Biochemist: The target is the outer membrane lipoprotein Blc from Candidatus Accumulibacter: MRLRHIGRQRQAENTVNRHTSEIDALLSQPCYLGKWYEIARLDHSFERGLSDVSAQYRRLPDGKVEVINRGYRAEKGDWKEAIGQAVFIGDPTLGSLKVSFFGPFYGGYHVAALDERDYRWSLVVGPSRDYLWILARERRLPADVREQLLKKASQLGFDISRLIWVGQDRPDA

The starting antibody Fv, numbered sequentially along each chain, is: VH: DVQLKQSGPGLVQPSQSLSITCTVSGFSLTEDSVHWVRQSPGKGLEWLGVISVDSVTFYNAAFISRLTISKDNSKSQVFFKMNSLQANDTGIYYCGRFKLDVGIDYWGQGTSVTVSS VL: DIQMTQTTSSLSASLGDRVTISCRASQDIHDYLNWYQQKPDGTVKLLIYYTDNLQSGVPSRFSGSGSGTDYSLTISNLEQEDIATYFCQQFYRSLITFGGGTKLEIK

Structure prediction before any mutation:
Amino acid sequence: MRLRHIGRQRQAENTVNRHTSEIDALLSQPCYLGKWYEIARLDHSFERGLSDVSAQYRRLPDGKVEVINRGYRAEKGDWKEAIGQAVFIGDPTLGSLKVSFFGPFYGGYHVAALDERDYRWSLVVGPSRDYLWILARERRLPADVREQLLKKASQLGFDISRLIWVGQDRPDA
Amino acid sequence: DVQLKQSGPGLVQPSQSLSITCTVSGFSLTEDSVHWVRQSPGKGLEWLGVISVDSVTFYNAAFISRLTISKDNSKSQVFFKMNSLQANDTGIYYCGRFKLDVGIDYWGQGTSVTVSS
Amino acid sequence: DIQMTQTTSSLSASLGDRVTISCRASQDIHDYLNWYQQKPDGTVKLLIYYTDNLQSGVPSRFSGSGSGTDYSLTISNLEQEDIATYFCQQFYRSLITFGGGTKLEIK
Repeated sequence: MRLRHIGRQRQAENTVNRHTSEIDALLSQPCYLGKWYEIARLDHSFERGLSDVSAQYRRLPDGKVEVINRGYRAEKGDWKEAIGQAVFIGDPTLGSLKVSFFGPFYGGYHVAALDERDYRWSLVVGPSRDYLWILARERRLPADVREQLLKKASQLGFDISRLIWVGQDRPDA
Repeated sequence: DVQLKQSGPGLVQPSQSLSITCTVSGFSLTEDSVHWVRQSPGKGLEWLGVISVDSVTFYNAAFISRLTISKDNSKSQVFFKMNSLQANDTGIYYCGRFKLDVGIDYWGQGTSVTVSS
Repeated sequence: DIQMTQTTSSLSASLGDRVTISCRASQDIHDYLNWYQQKPDGTVKLLIYYTDNLQSGVPSRFSGSGSGTDYSLTISNLEQEDIATYFCQQFYRSLITFGGGTKLEIK
């Protein structure tokens, strides 16, 4: 059992406590907040042609998480931005983090691999094999981590030959 | 082929509840989210809310106090319930599949709702 | 909240005409704009997504354009089946909002 509330204490499980525990698990994962650089992706229309892609997760007063996605569009020489909200959900059966998005990406993803010690990198998958991201706190990913994550993605059935390796050469705007 | 079929009552008395079931086929509720939109003579099209693949809901703030969206993945059904209906809630209520990377690409046939006095 | 404005609520045109329907957002929506067609019987379908991408099964006479706050739907050769109401919709922010619609009629 994954314990986001820390310790072995158990409130009697009930509907209210179950929903409260899921929210508390999100709040107990502050290390996932902040800025992530997109190192690689399987491409799709919302990100096509973008470089220097990042996602920033910030806590809102109401307990939800604001998501700010930015990417550089070389075709027009400008930055694209999208602002949405997310809810982080613990998955105690898989030992992983799920994210449910509210616009513009009204979807969800699953953190399939995570640097649990230092939160330096993550492998993120969507609801199908068309959605895969490799995220990192730094603009570069160590080669041994890259190989590890590619092996994991391939074992999960993703076509890693289709990955776009995102250029991360521009300073933060 | 993607289809969304809606059922529910068309005539509702004031202050009563509206319940609509959206039965989907051609896609899984574990892969795509379902949105609800209504059309009224006074306000046109209004987005009401969404239930995500992970069963997390997000509601338009104007409706959050009286709207509940839920689903049963194994039955391919999404449930819409709105309480305390008034005359200005008369309109056509739609469910729709949201395809990530696209939008609300397939819509149900609509449920015409009349709130009679 | 992002307000979407279609200032033309009704538009009459002849068969074969080129028709342009306009939509304005209250702020920059970064091309996150869709167009929907509502037929007189109430059926709704997606025409254009992300400003200018044609949805599968939609005739090539439909096209979308725009950026920033100003967007357009163009029908290059109006046909009888295009009698409908057309709505723009932004999804840049978490709260989806729609334009008021433009009803297209054949004169």

Structural biologist: Every structure and binding outcome here is computed rather than measured.

Biochemist: The first mutant pairs heavy-chain V102N with light-chain F91E. The valine only grazes target F46, while the phenylalanine, in CDR-L3, rests against target F46 and P104. What happens?

Structural biologist: Predicted binding is much weaker, and the antibody can no longer be placed reliably. A charged glutamate probably suits that nonpolar patch poorly, though the asparagine may share the blame.

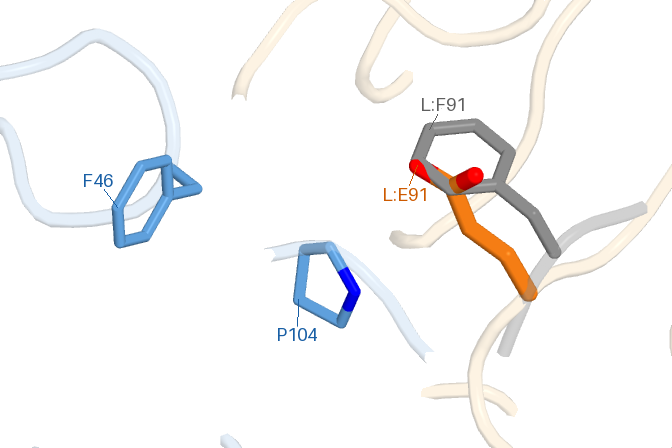
Light-chain F91E beside target F46 and P104, with the old side chain gray, the new one orange and target residues blue. These views use one predicted model apiece and draw its polar contacts as dashes; the discussion ignores those that don't recur across predictions.

Biochemist: Back on the starting design, what about light-chain H30Y? That CDR-L1 histidine touches target E81.

Structural biologist: It ranks about the same. Tyrosine reaches target W79 and K80 as well as E81, but heavy-chain D101 loses a hydrogen bond to the backbone of target S45. Gains and losses may cancel.

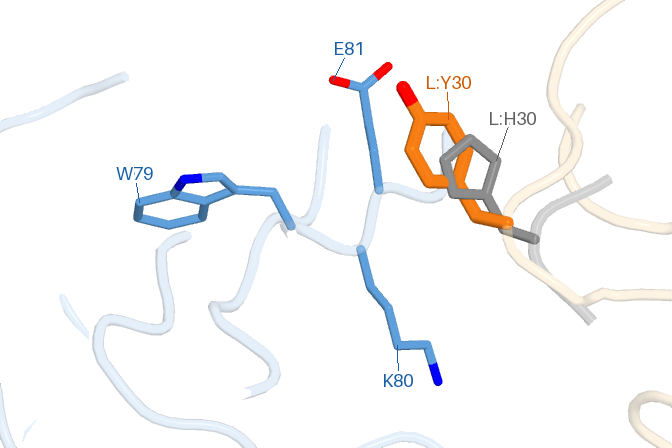
Light-chain H30Y with target W79, K80 and E81.

Biochemist: Light-chain Y49P replaces a framework tyrosine that just brushes target S45. Does that matter?

Structural biologist: Predicted binding hardly changes. Proline makes no lasting contact with the target, suggesting that the tyrosine contributes little there.

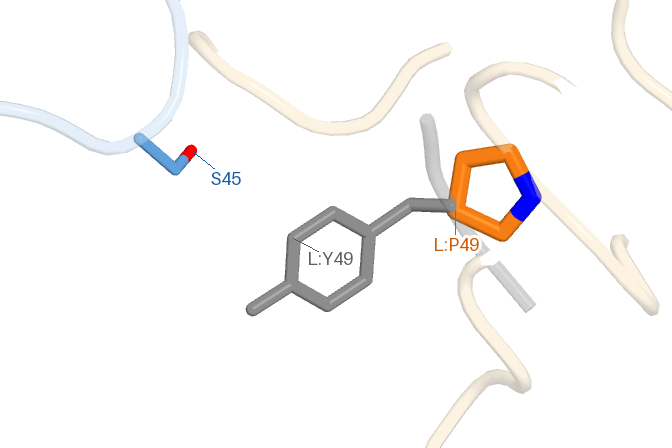
Light-chain Y49P near target S45.

Biochemist: In CDR-H2, heavy-chain V56 nestles against target I89, S100 and F102. How does V56W fare?

Structural biologist: It ranks far worse, with no dependable binding arrangement. Both side chains are hydrophobic, so the likely problem is size: tryptophan may not fit where valine does. We keep the starting design.

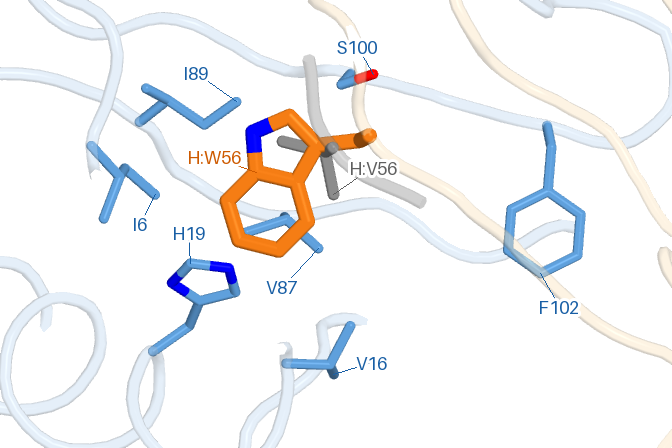
Heavy-chain V56W among target residues including V87, I89, S100 and F102.

Biochemist: Heavy-chain F98, in CDR-H3, leans on target Y106. What does F98V do?

Structural biologist: The modelled interaction stays about as strong. Valine still touches target Y106, so this contact apparently needs no aromatic ring.

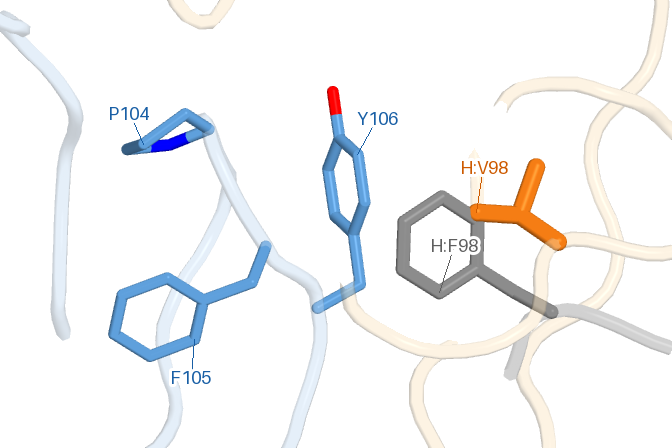
Heavy-chain F98V with target P104, F105 and Y106.

Biochemist: And heavy-chain F98I together with V102Y? That changes the same Y106 contact and the glancing one with target F46.

Structural biologist: The ranking is essentially unchanged. Isoleucine keeps the contact with target Y106, while the tyrosine finds no consistent partner on the target. Both positions seem to accept these changes in size.

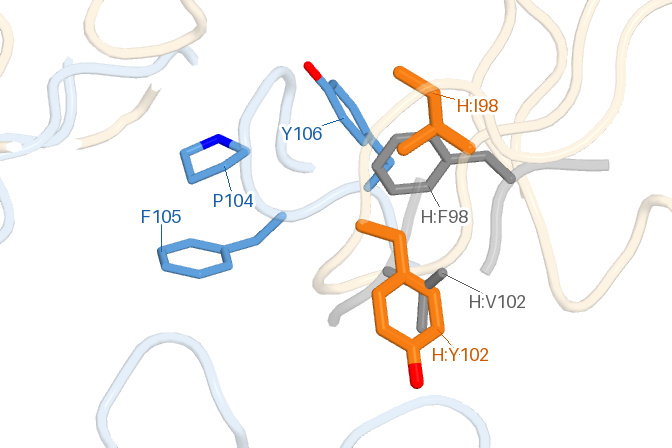
Heavy-chain F98I and V102Y, with target P104, F105 and Y106.

Biochemist: Next come light-chain F91Y and R93K. The phenylalanine meets target F46 and P104, and the arginine lies against target I83. What is the result?

Structural biologist: Predicted binding is about level. Tyrosine holds on to target P104 but not F46, and lysine still touches target I83. Preserving the ring and the long, positive side chain probably explains the tolerance. The starting design remains the best design so far.

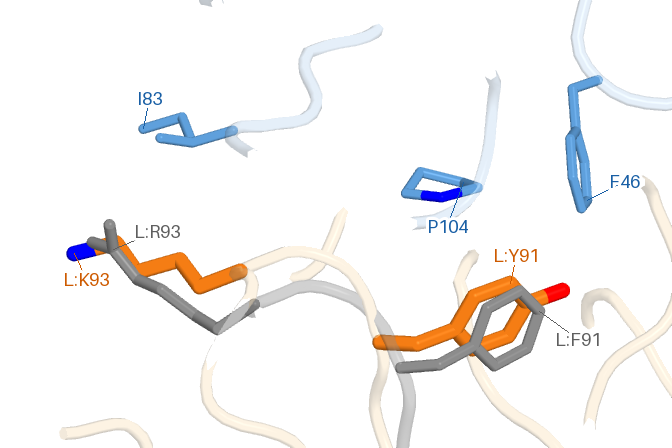
Light-chain F91Y and R93K with target F46, I83 and P104.

Biochemist: What about heavy-chain F58W with L100P? F58, in CDR-H2, contacts target F102. L100, in CDR-H3, touches target F105 and Y131, and its backbone hydrogen-bonds to Y131.

Structural biologist: The modelled interaction gets stronger, and both mutations are carried forward. Tryptophan spreads across target V87, F101 and F102 and hydrogen-bonds to Q85, plausibly benefiting from its broader ring and its NH group. Proline sits against target F105 and Y106, giving up Y131, and may stiffen the loop.

The antibody also shifts on the target. Heavy-chain D101 gains a salt bridge to target K80, while light-chain Y50 loses its hydrogen bond to that lysine. With so much changing together, neither mutation can take the credit alone.

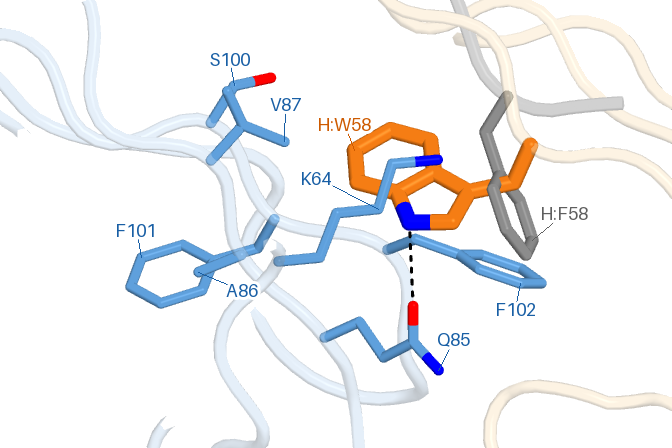
Heavy-chain F58W with target residues including Q85, V87, F101 and F102.

Biochemist: On that new design, consider heavy-chain D101M with light-chain Y50F. Besides its salt bridge, D101 touches target F46 and makes a backbone hydrogen bond with target P104. Y50, in CDR-L2, now hydrogen-bonds to target R73 and lies against K80.

Structural biologist: The pair is expected to hurt badly, and no trustworthy complex emerges. Methionine lacks the negative charge and phenylalanine lacks the hydroxyl. That probably deprives two positive target residues of polar partners, although we cannot separate the effects.

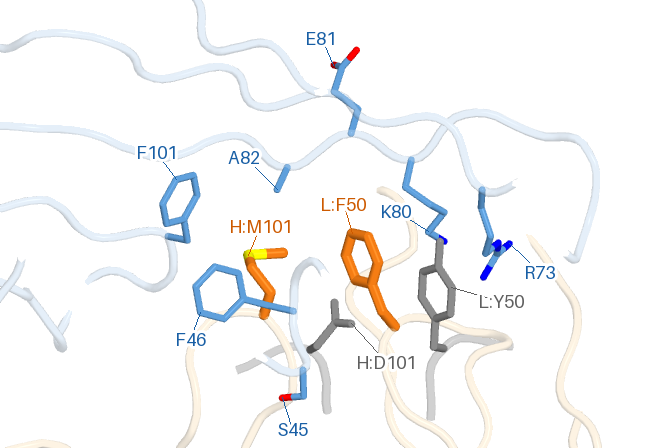
Heavy-chain D101M and light-chain Y50F with target residues including F46, R73 and K80.

Biochemist: In the best design so far, heavy-chain F98 rests on target P104. What happens with F98L?

Structural biologist: It ranks much as before. Leucine has no persistent target contact, but light-chain F91 picks up target F102 and G103, which may compensate. The mutation is not kept.

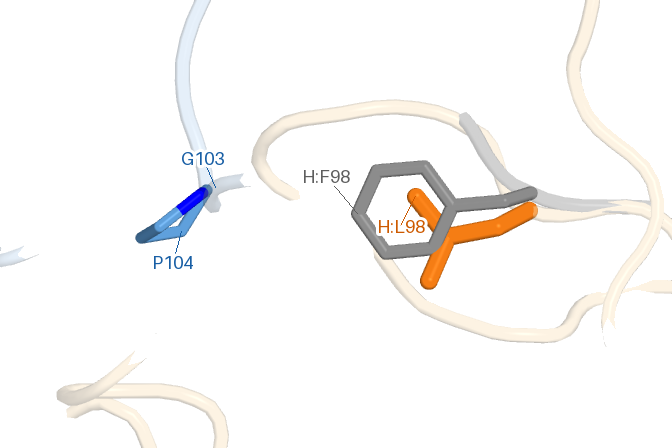
Heavy-chain F98L near target G103 and P104.

Biochemist: Now heavy-chain W58R with light-chain F91G. The tryptophan covers target V87, F101 and F102 and hydrogen-bonds to Q85, while the phenylalanine touches target P104. How does that mutant rank?

Structural biologist: Far worse, with its position on the target left uncertain. Arginine would bring a charge to a largely hydrophobic surface, and glycine removes a side chain altogether. Either lost ring could account for the drop.

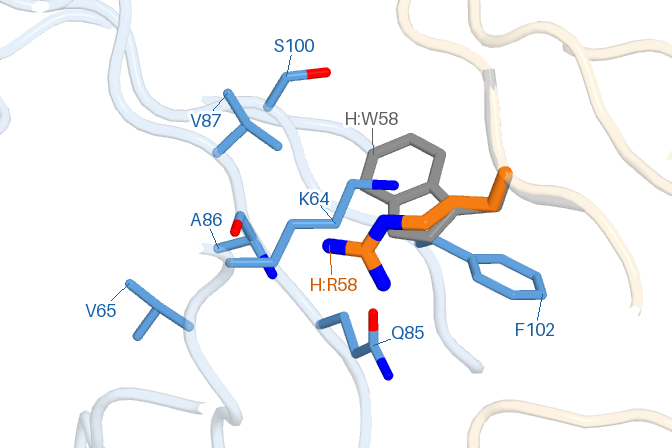
Heavy-chain W58R, laid onto the earlier design's pose, with target residues including Q85, V87 and F102.

Biochemist: What if heavy-chain F98M puts a flexible side chain in place of the ring touching target P104?

Structural biologist: Predicted binding is about the same. Methionine makes no stable target contact and the antibody shifts, so heavy-chain P100 leaves target Y106 and heavy-chain D101 loses its backbone bond to target P104. The contacts don't explain why this costs so little. We stay with phenylalanine.

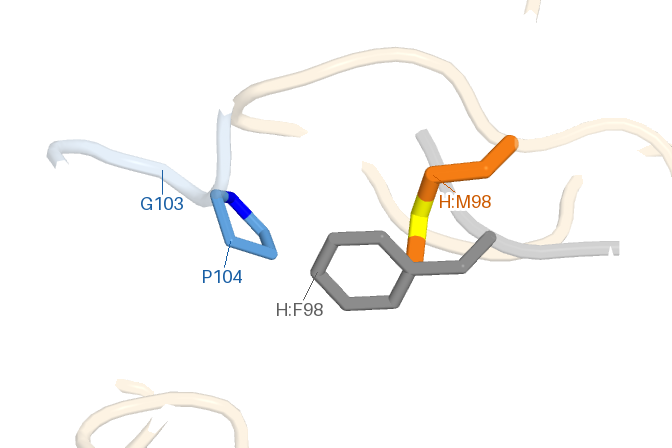
Heavy-chain F98M near target G103 and P104.

Biochemist: Then there is heavy-chain D101L with light-chain S94D. D101 engages target F46, K80 and P104, and S94, in CDR-L3, sits against target F102. What follows?

Structural biologist: The modelled interaction gets much weaker, leaving no convincing placement. Leucine cannot form the salt bridge, and the new aspartate would put a charge beside an aromatic ring. Both mutants lacking heavy-chain D101 fare badly, which hints that its charge matters, but each carries another mutation.

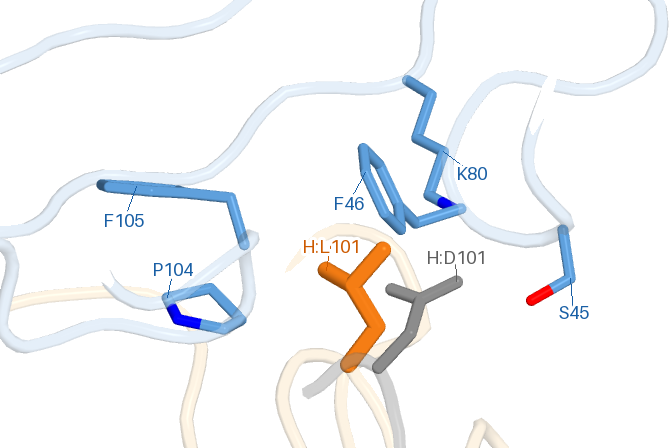
Heavy-chain D101L, laid onto the earlier design's pose, with target residues including F46, K80 and P104.

Biochemist: Heavy-chain D54, in CDR-H2, forms a salt bridge with target K98 and a hydrogen bond with target S100. What does D54L do?

Structural biologist: Predicted binding is stronger, so this mutation is kept. Leucine lies against target K98, S100 and G108, and neighboring heavy-chain V53 gains contact with target G107. This outcome comes despite losing both polar bonds and a salt bridge between light-chain D31 and target R73. Lysine has a long hydrocarbon stem, and covering it may be worth more here than pairing with its charge, since aspartate must shed water to enter an interface.

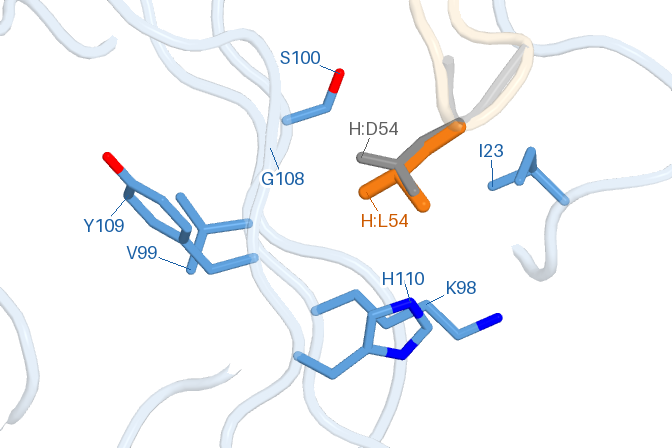
Heavy-chain D54L, with the old binder laid onto the new pose, beside target residues including K98, S100 and G108.

Biochemist: Which design is best overall?

Structural biologist: The one carrying heavy-chain D54L, F58W and L100P. It ranks far better than the start, with moderate confidence in its predicted interface. Its sequence is: VH: DVQLKQSGPGLVQPSQSLSITCTVSGFSLTEDSVHWVRQSPGKGLEWLGVISVLSVTWYNAAFISRLTISKDNSKSQVFFKMNSLQANDTGIYYCGRFKPDVGIDYWGQGTSVTVSS VL: DIQMTQTTSSLSASLGDRVTISCRASQDIHDYLNWYQQKPDGTVKLLIYYTDNLQSGVPSRFSGSGSGTDYSLTISNLEQEDIATYFCQQFYRSLITFGGGTKLEIK

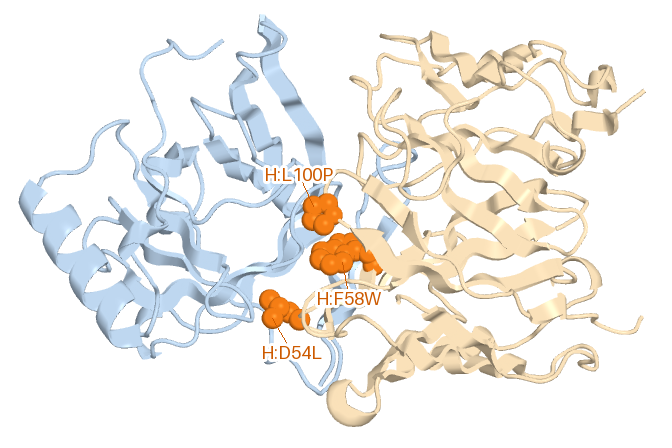
The whole final complex, with the target pale blue, the antibody pale orange and side chains that differ from the start shown as orange spheres.

Biochemist: So what does this target want from a binder?

Structural biologist: The predictions favor hydrophobic coverage of the target's strands around V87 and K98 to F102. On the heavy chain, that means leucine at 54, a compact valine at 56 and tryptophan at 58, which also hydrogen-bonds to target Q85. The tryptophan is favored in combination with heavy-chain P100, which meets target F46, F105 and Y106.

They also favor an aromatic ring at light-chain 91 against target P104, and polar partners for target K80 and R73, supplied by heavy-chain D101 and light-chain Y50. That evidence comes from paired mutations, so it is less certain. The final model adds contacts with target N14 to R18, partly through framework residues, but no mutant tests them directly.

Heavy-chain 98 accepts several hydrophobic side chains, and the mutations at light-chain 30 and 49 make little difference. The predictions argue against tryptophan's bulk at heavy-chain 56 and, more tentatively, against stripping away those polar partners or putting charges at heavy-chain 58 or light-chain 91 and 94, which face the target's nonpolar F102 and P104.